The starting design is an 87-residue helical minibinder set against queuine tRNA-ribosyltransferase.

Target sequence: MPQLPVEKPNHLLGIGDLPSIEQAVVLGIDTFDSSHPTRCARHGLLFSNSGNVKILQTSYKNAFEPIDAECTCIVCTKYTKAYIHHLFKAHEITGLTLATIHNLHFMVQLMNNYRQRILNGEI

Starting binder: GFPSRFARLYRRYWKNKKKREKQLIELLIRAMRAKTKRERRSFRRFGRRLRRFARRRLRKLRKTKKKREEILDVFEINLLASAIEDI

A model of the two together, with the target as the first chain:
Amino acid sequence: MPQLPVEKPNHLLGIGDLPSIEQAVVLGIDTFDSSHPTRCARHGLLFSNSGNVKILQTSYKNAFEPIDAECTCIVCTKYTKAYIHHLFKAHEITGLTLATIHNLHFMVQLMNNYRQRILNGEI
Amino acid sequence: GFPSRFARLYRRYWKNKKKREKQLIELLIRAMRAKTKRERRSFRRFGRRLRRFARRRLRKLRKTKKKREEILDVFEINLLASAIEDI
């Protein structure tokens, strides 16, 4: 069971304060579900700074922009929501692969952001 | 074997924090593109070893009260190890 709220995109691993993130990191070895981003990706839930993307929704059929405009992962630099939507609708394993790469990159960048804020004294 | 080669790579990667994500993501991509059951099994075993290494590192950090940002490094590695193990 996650101890972290997952109701908002910015809180996928918990809240934004440092004690909750440290608890998530410590508990993630034994109790935190570190497969959550990959499970979400396999079901078509993609993380984004502007709100999570349920890629199977019909509204994305012609969405010719990346999953997240600010993301620098190889998926966001090369592919659109519409392309990934198509792969998921066609049951192509490539779609699962791209979604997984994106969600993991997003989580790593979230962790990098927290690390820099700690180093800068901001949190 | 592949696990031994990764243990050496992991130690070097730990020293080079700027390249850690890129190298682990590239390894994940290779693991997800594995074509045989034998290759996939080898990558899963690698993921388990990487997770065990991260867990041991975390225990060391807690005992020495290392800086909080290093705990995030271990979480990042554990997250990627879980993804590789899950293929």

Binder helix 4 makes most of the contact, laying L72, F75 and L79 along a largely hydrophobic target surface that includes F32, L104, M107, M111 and Y114. Nearby, binder D73 and E76 form salt bridges with target R115. Helix 2 rests against the target stretch from T97 to Q109, and helix 3 meets target V26 and I29. All structures and binding outcomes here come from computation rather than experiment.

Each trial makes one replacement in the incumbent, the best design so far.

## Trial 1: E69D

Binder E69, on helix 4, lies against target L119. With aspartate there, predicted affinity decreases, and the complex can no longer be modelled with confidence. The charge is unchanged, so glutamate's extra reach may matter, or its greater preference for helices.

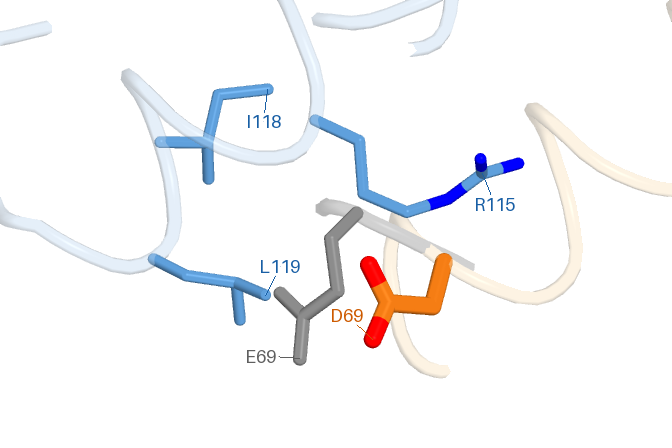
E69D with target R115, I118 and L119, showing the old side chain in gray, the new one in orange and target residues in blue. Throughout, dashed lines are the polar contacts of just the one model drawn; only those that persist from model to model count as bonds in the text.

## Trial 2: E21D

On binder helix 2, E21 hydrogen-bonds to target H105 and Q109 and touches V108. The aspartate variant scores below the incumbent. Its placement is too uncertain to read contacts from, but a shorter acid could plausibly fall short of those polar partners.

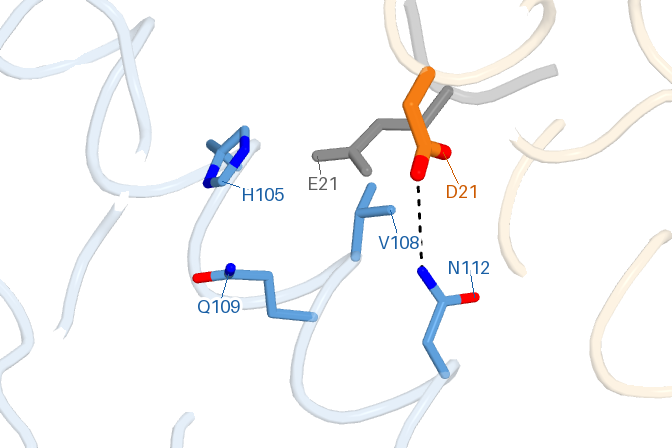
E21D with target H105, V108, Q109 and N112.

## Trial 3: L72M

Binder L72 sits on helix 4 against target Y114 and R115. Methionine makes it a poorer predicted binder, with no reliable docked arrangement. Both residues are hydrophobic, so the site may prefer leucine's compact branching to a more flexible chain.

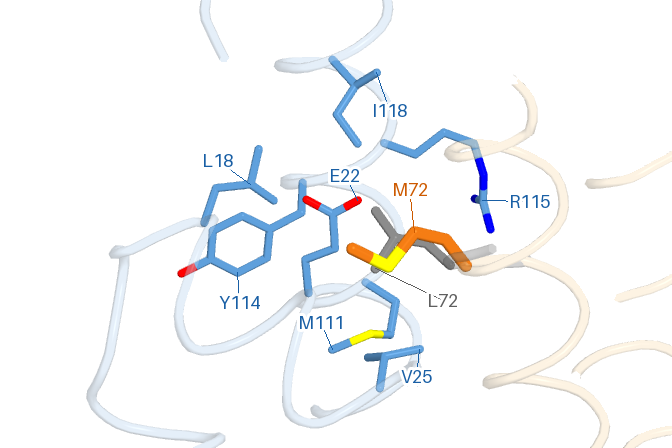
L72M with target residues including M111, Y114 and R115.

## Trial 4: A83V

Late in helix 4, binder A83 rests on target L104. Valine is predicted to be damaging, and the binding mode becomes uncertain. Its branch beside the backbone might crowd a close approach, and it also suits helices less well than alanine.

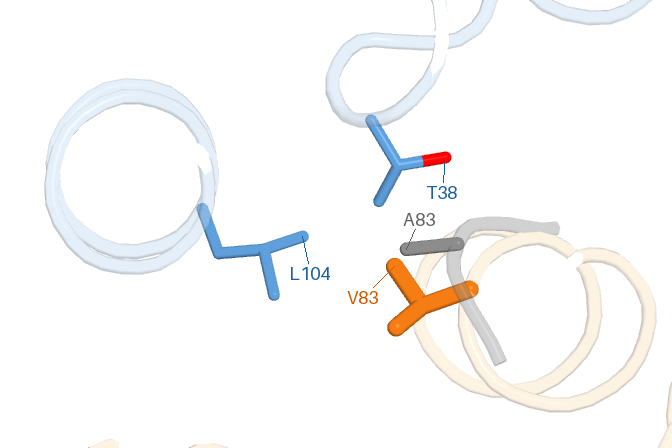
A83V with target T38 and L104.

## Trial 5: E21R

This replacement reverses the charge of binder E21, the partner of target H105, Q109 and V108. Predicted affinity falls, and no trustworthy pose emerges. Arginine has ample length but cannot accept hydrogen bonds as a carboxylate does, suggesting that reach alone is insufficient.

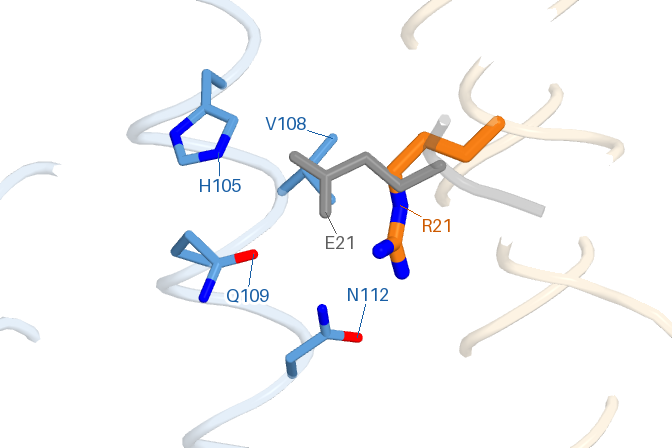
E21R with target H105, V108, Q109 and N112.

## Trial 6: R68D

Binder R68, on helix 4, touches target L18, forms a salt bridge with E22 and hydrogen-bonds to the backbone of I123. The replacement scores below the incumbent, which is still the starting design. The model cannot place this variant reliably, though a short acid would presumably lose those links and could repel target E22.

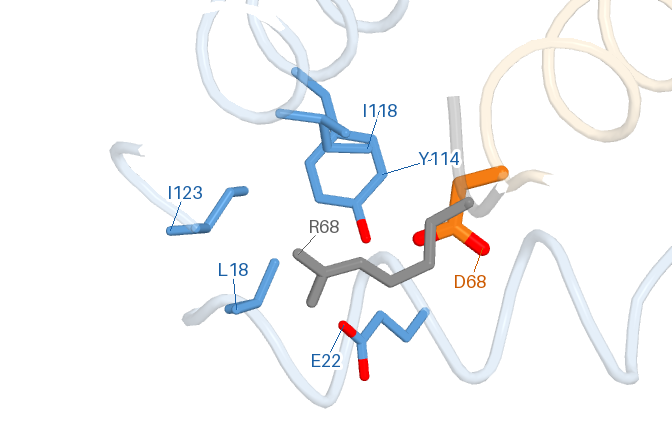
R68D with target L18, E22, Y114, I118 and I123.

## Trial 7: K17P

Binder K17 belongs to helix 2 and has no consistent contact with the target. With proline, predicted affinity increases greatly, and this design becomes the incumbent.

P17 lies against target R115. Binder L72 picks up target V25, while contacts lapse between binder R68 and target L18, binder F75 and target V25, and binder S82 and target S34 (their packing). Removing a positive charge near target R115 may help, as may stiffening the backbone, but this trial cannot separate the two.

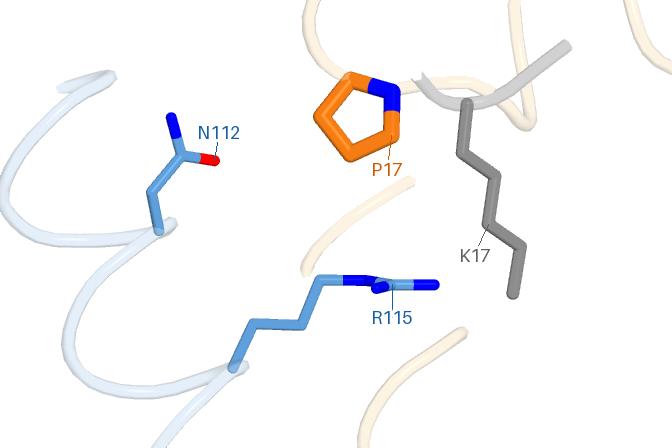
K17P with target N112 and R115.

## Trial 8: M32W

Binder M32, on helix 2, packs against target T97 and T100. Tryptophan gives a much poorer predicted binder. The ring only grazes target I93 and T97, and binder L80 loses target L104. A flexible methionine probably follows this surface in a way that a broad, rigid ring cannot.

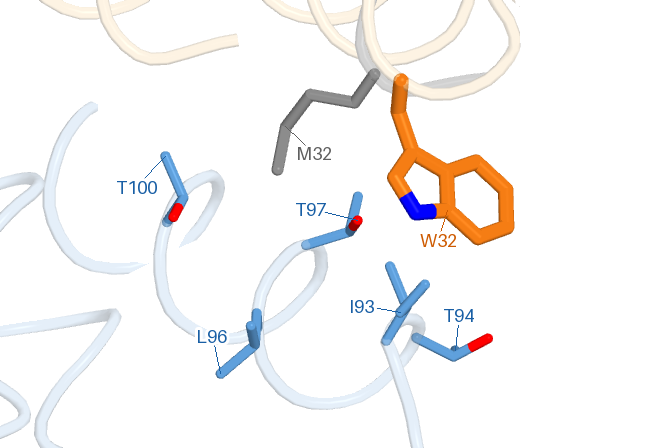
M32W with target I93, T94, L96, T97 and T100.

## Trial 9: F75L

In the incumbent, binder F75 projects from the middle of helix 4 onto target I29, F32 and M111. Leucine is predicted to be advantageous and is carried forward with P17.

L75 keeps target F32 and M111 and trades I29 for A24, while binder E76 now also touches target M111. A branched aliphatic side chain seems to fit this hydrophobic patch better, perhaps letting its neighbour settle closer.

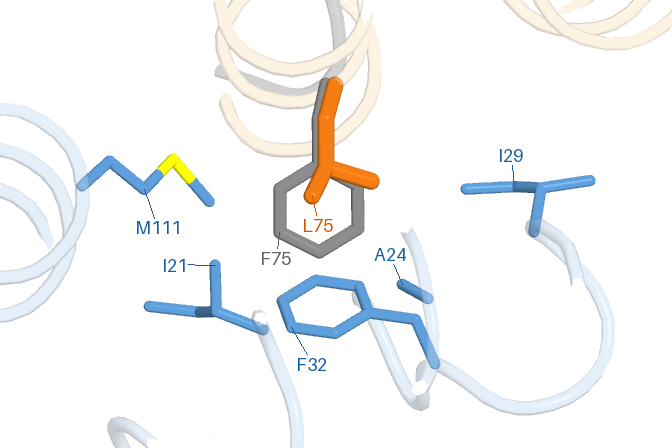
F75L with target I21, A24, I29, F32 and M111.

## Trial 10: N78F

One turn along helix 4, binder N78 just brushes target I29 and S34. Predicted affinity rises with phenylalanine, which joins P17 and L75 in the incumbent.

F78 packs against target I29, F32 and S34, although binder R55 gives up its contact with target I29. The ring likely covers hydrophobic surface that the small, polar asparagine leaves underused.

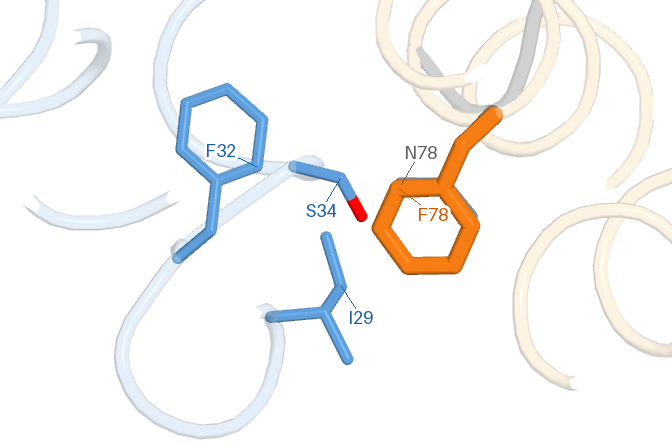
N78F with target I29, F32 and S34.

## Trial 11: L75F

Binder L75, which contacts target A24, F32 and M111, reverts to phenylalanine, now with F78 beside it. The variant scores far below the incumbent.

F75 touches target I21 and M111 but misses A24 and F32, and binder R68 and L72 both lose target V25. Binder R59 loses its salt bridge to target D30, and new ones from binder R68 to target E22 and binder E76 to target R115 do not compensate. The ring appears to shift how the helix sits.

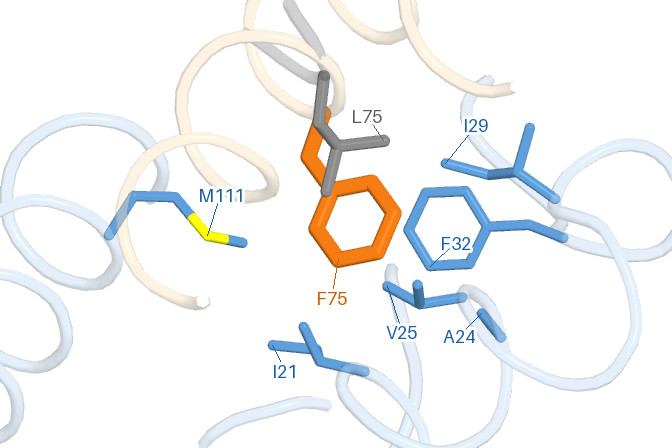
L75F with target I21, A24, V25, I29, F32 and M111.

## Trial 12: E69P

Binder E69 now lies against both target R115 and L119. Proline lowers predicted affinity. It only skims target R115, I118 and L119, and neighbouring binder R68 loses target V25, I118 and the hydrogen bond to the I123 backbone. As with aspartate, shorter reach or a disturbed helix could be responsible.

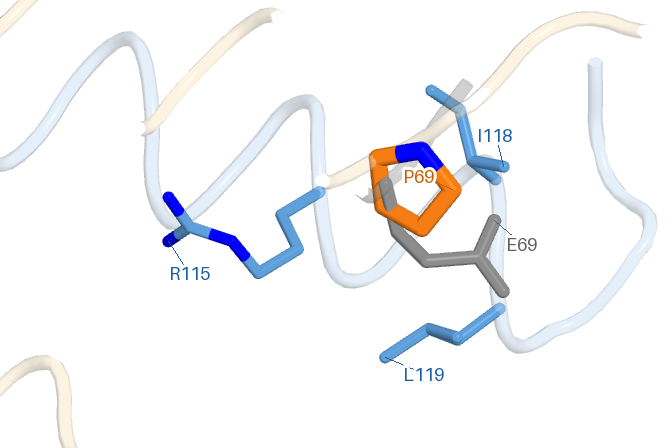
E69P with target R115, I118 and L119.

## Trial 13: L75W

Tryptophan takes the place of binder L75 against target A24, F32 and M111. The result is a poorer predicted binder.

W75 keeps those partners and adds target V25, but binder L58 and F78 lose target I29, and the salt bridge from binder R59 to target D30 goes. The ring seems to gain contact at its neighbours' expense. Size alone is not the explanation, since the smaller phenylalanine costs more, so shape probably matters too.

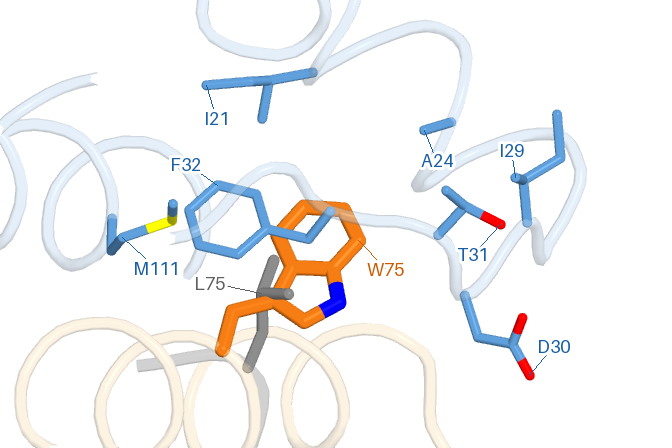
L75W with target residues including A24, I29, F32 and M111.

## Trial 14: R59F

On helix 3, binder R59 forms a salt bridge with target D30. Predicted affinity falls sharply with phenylalanine. The ring finds no lasting partner on the target, so the likely cost is a charge pair lost with no packing at that position in return.

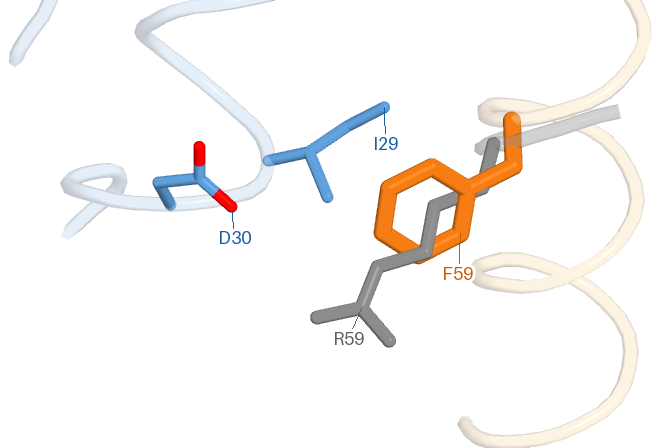
R59F with target I29 and D30.

## Trial 15: E21I

In the incumbent, binder E21 hydrogen-bonds to target H105 and touches V108. Isoleucine is predicted to be highly damaging. It retains target V108 but cannot bond to H105, and binder E76 loses V108 while gaining a salt bridge to target R115. Together with the aspartate and arginine results, this suggests the position needs both glutamate's length and its carboxylate.

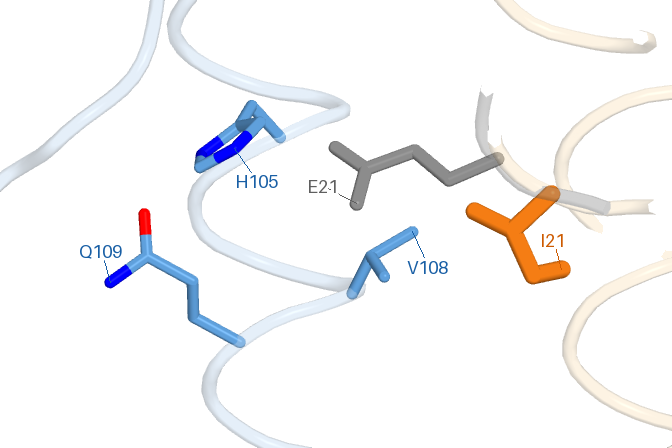
E21I with target H105, V108 and Q109.

## Trial 16: L79Y

Binder L79, on helix 4, nestles among target S34, P37, L104, M107 and M111. The tyrosine variant scores well below the incumbent.

Y79 reaches target L13 and hydrogen-bonds to its backbone, but loses L104. Binder R68 and L72 also lose target V25, and binder L75 loses target A24. The longer side chain probably displaces the helix, costing more than the new bond returns.

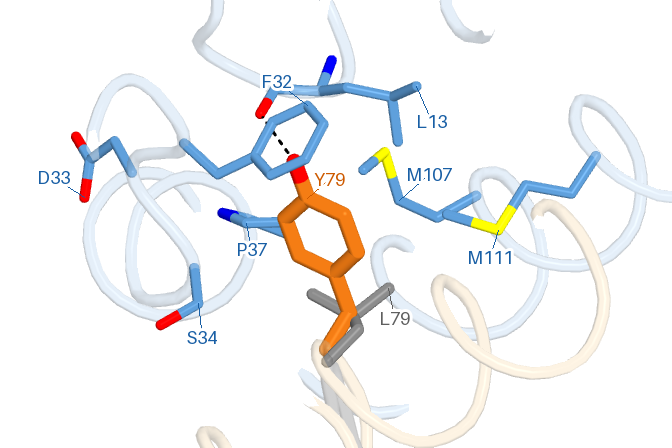
L79Y with target residues including L13, S34, P37, M107 and M111.

## Trial 17: F78A

Alanine removes the ring that binder F78 sets against target I29, F32 and S34. Predicted affinity decreases steeply. A78 makes only glancing contact with target I29 and S34, while binder L75 loses target A24 and binder L79 loses target M111. Like the comparison with asparagine, this suggests that a large hydrophobic group fills the site and supports the packing around it.

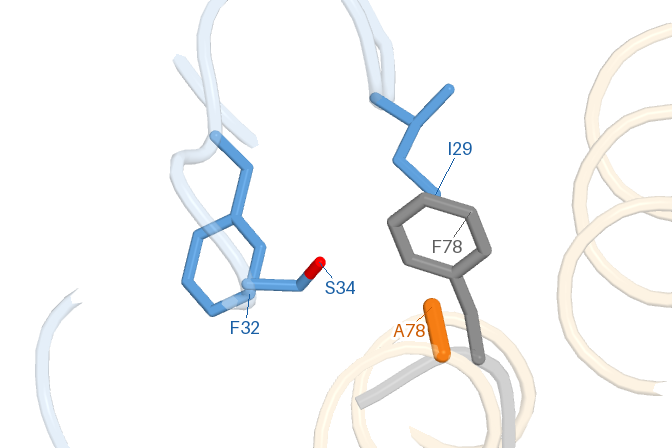
F78A with target I29, F32 and S34.

## Trial 18: E69D

The replacement from trial 1 is now made in the current incumbent, where binder E69 contacts target R115 and L119. It gives a far poorer predicted binder, again without a dependable pose. No contacts are available to explain this, but the preference for glutamate holds in both backgrounds.

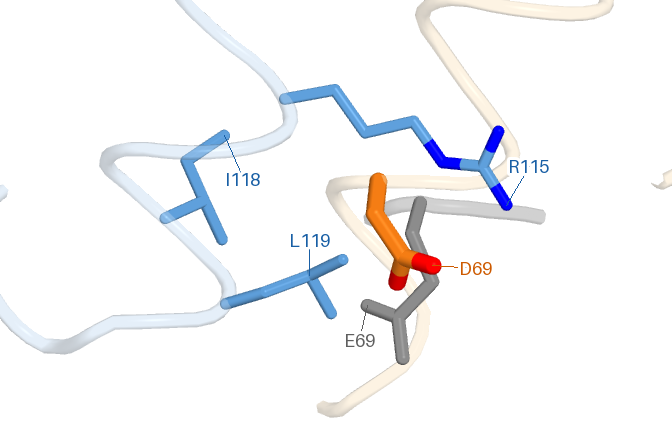
E69D with target R115, I118 and L119.

## The resulting design

The best design carries K17P, F75L and N78F. It scores far above the start, and its interface is modelled with confidence.

Final binder: GFPSRFARLYRRYWKNPKKREKQLIELLIRAMRAKTKRERRSFRRFGRRLRRFARRRLRKLRKTKKKREEILDVLEIFLLASAIEDI

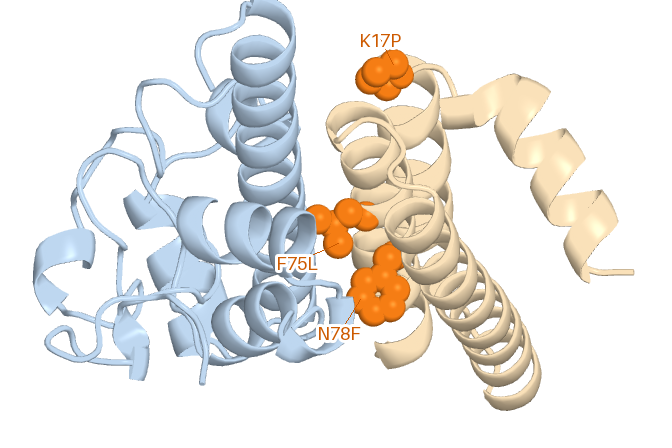
The whole final complex, with the target in pale blue, the binder in pale orange and side chains that differ from the start as orange spheres.

## What this target wants

The predictions favor a closely fitted hydrophobic face on binder helix 4. Leucines at 72, 75 and 79 gather around target M111, phenylalanine at 78 covers target I29 and F32, and a small alanine at 83 meets target L104. On helix 2, they favor methionine over tryptophan at 32, against target T97 and T100, and proline over lysine at 17.

Around that core, the preferred polar side chains are long ones. Binder E21 reaches target H105, R59 pairs with target D30, R68 bonds to the backbone of target I123, and E69 lies against target R115 and L119.

The predictions argue against shortening those glutamates, removing or reversing those charges, shrinking binder position 78, or putting aromatic rings at 32, 75 or 79. They also caution against judging a replacement by one new bond, since several variants gain a salt bridge or hydrogen bond while losing contacts elsewhere, and their predicted affinity falls.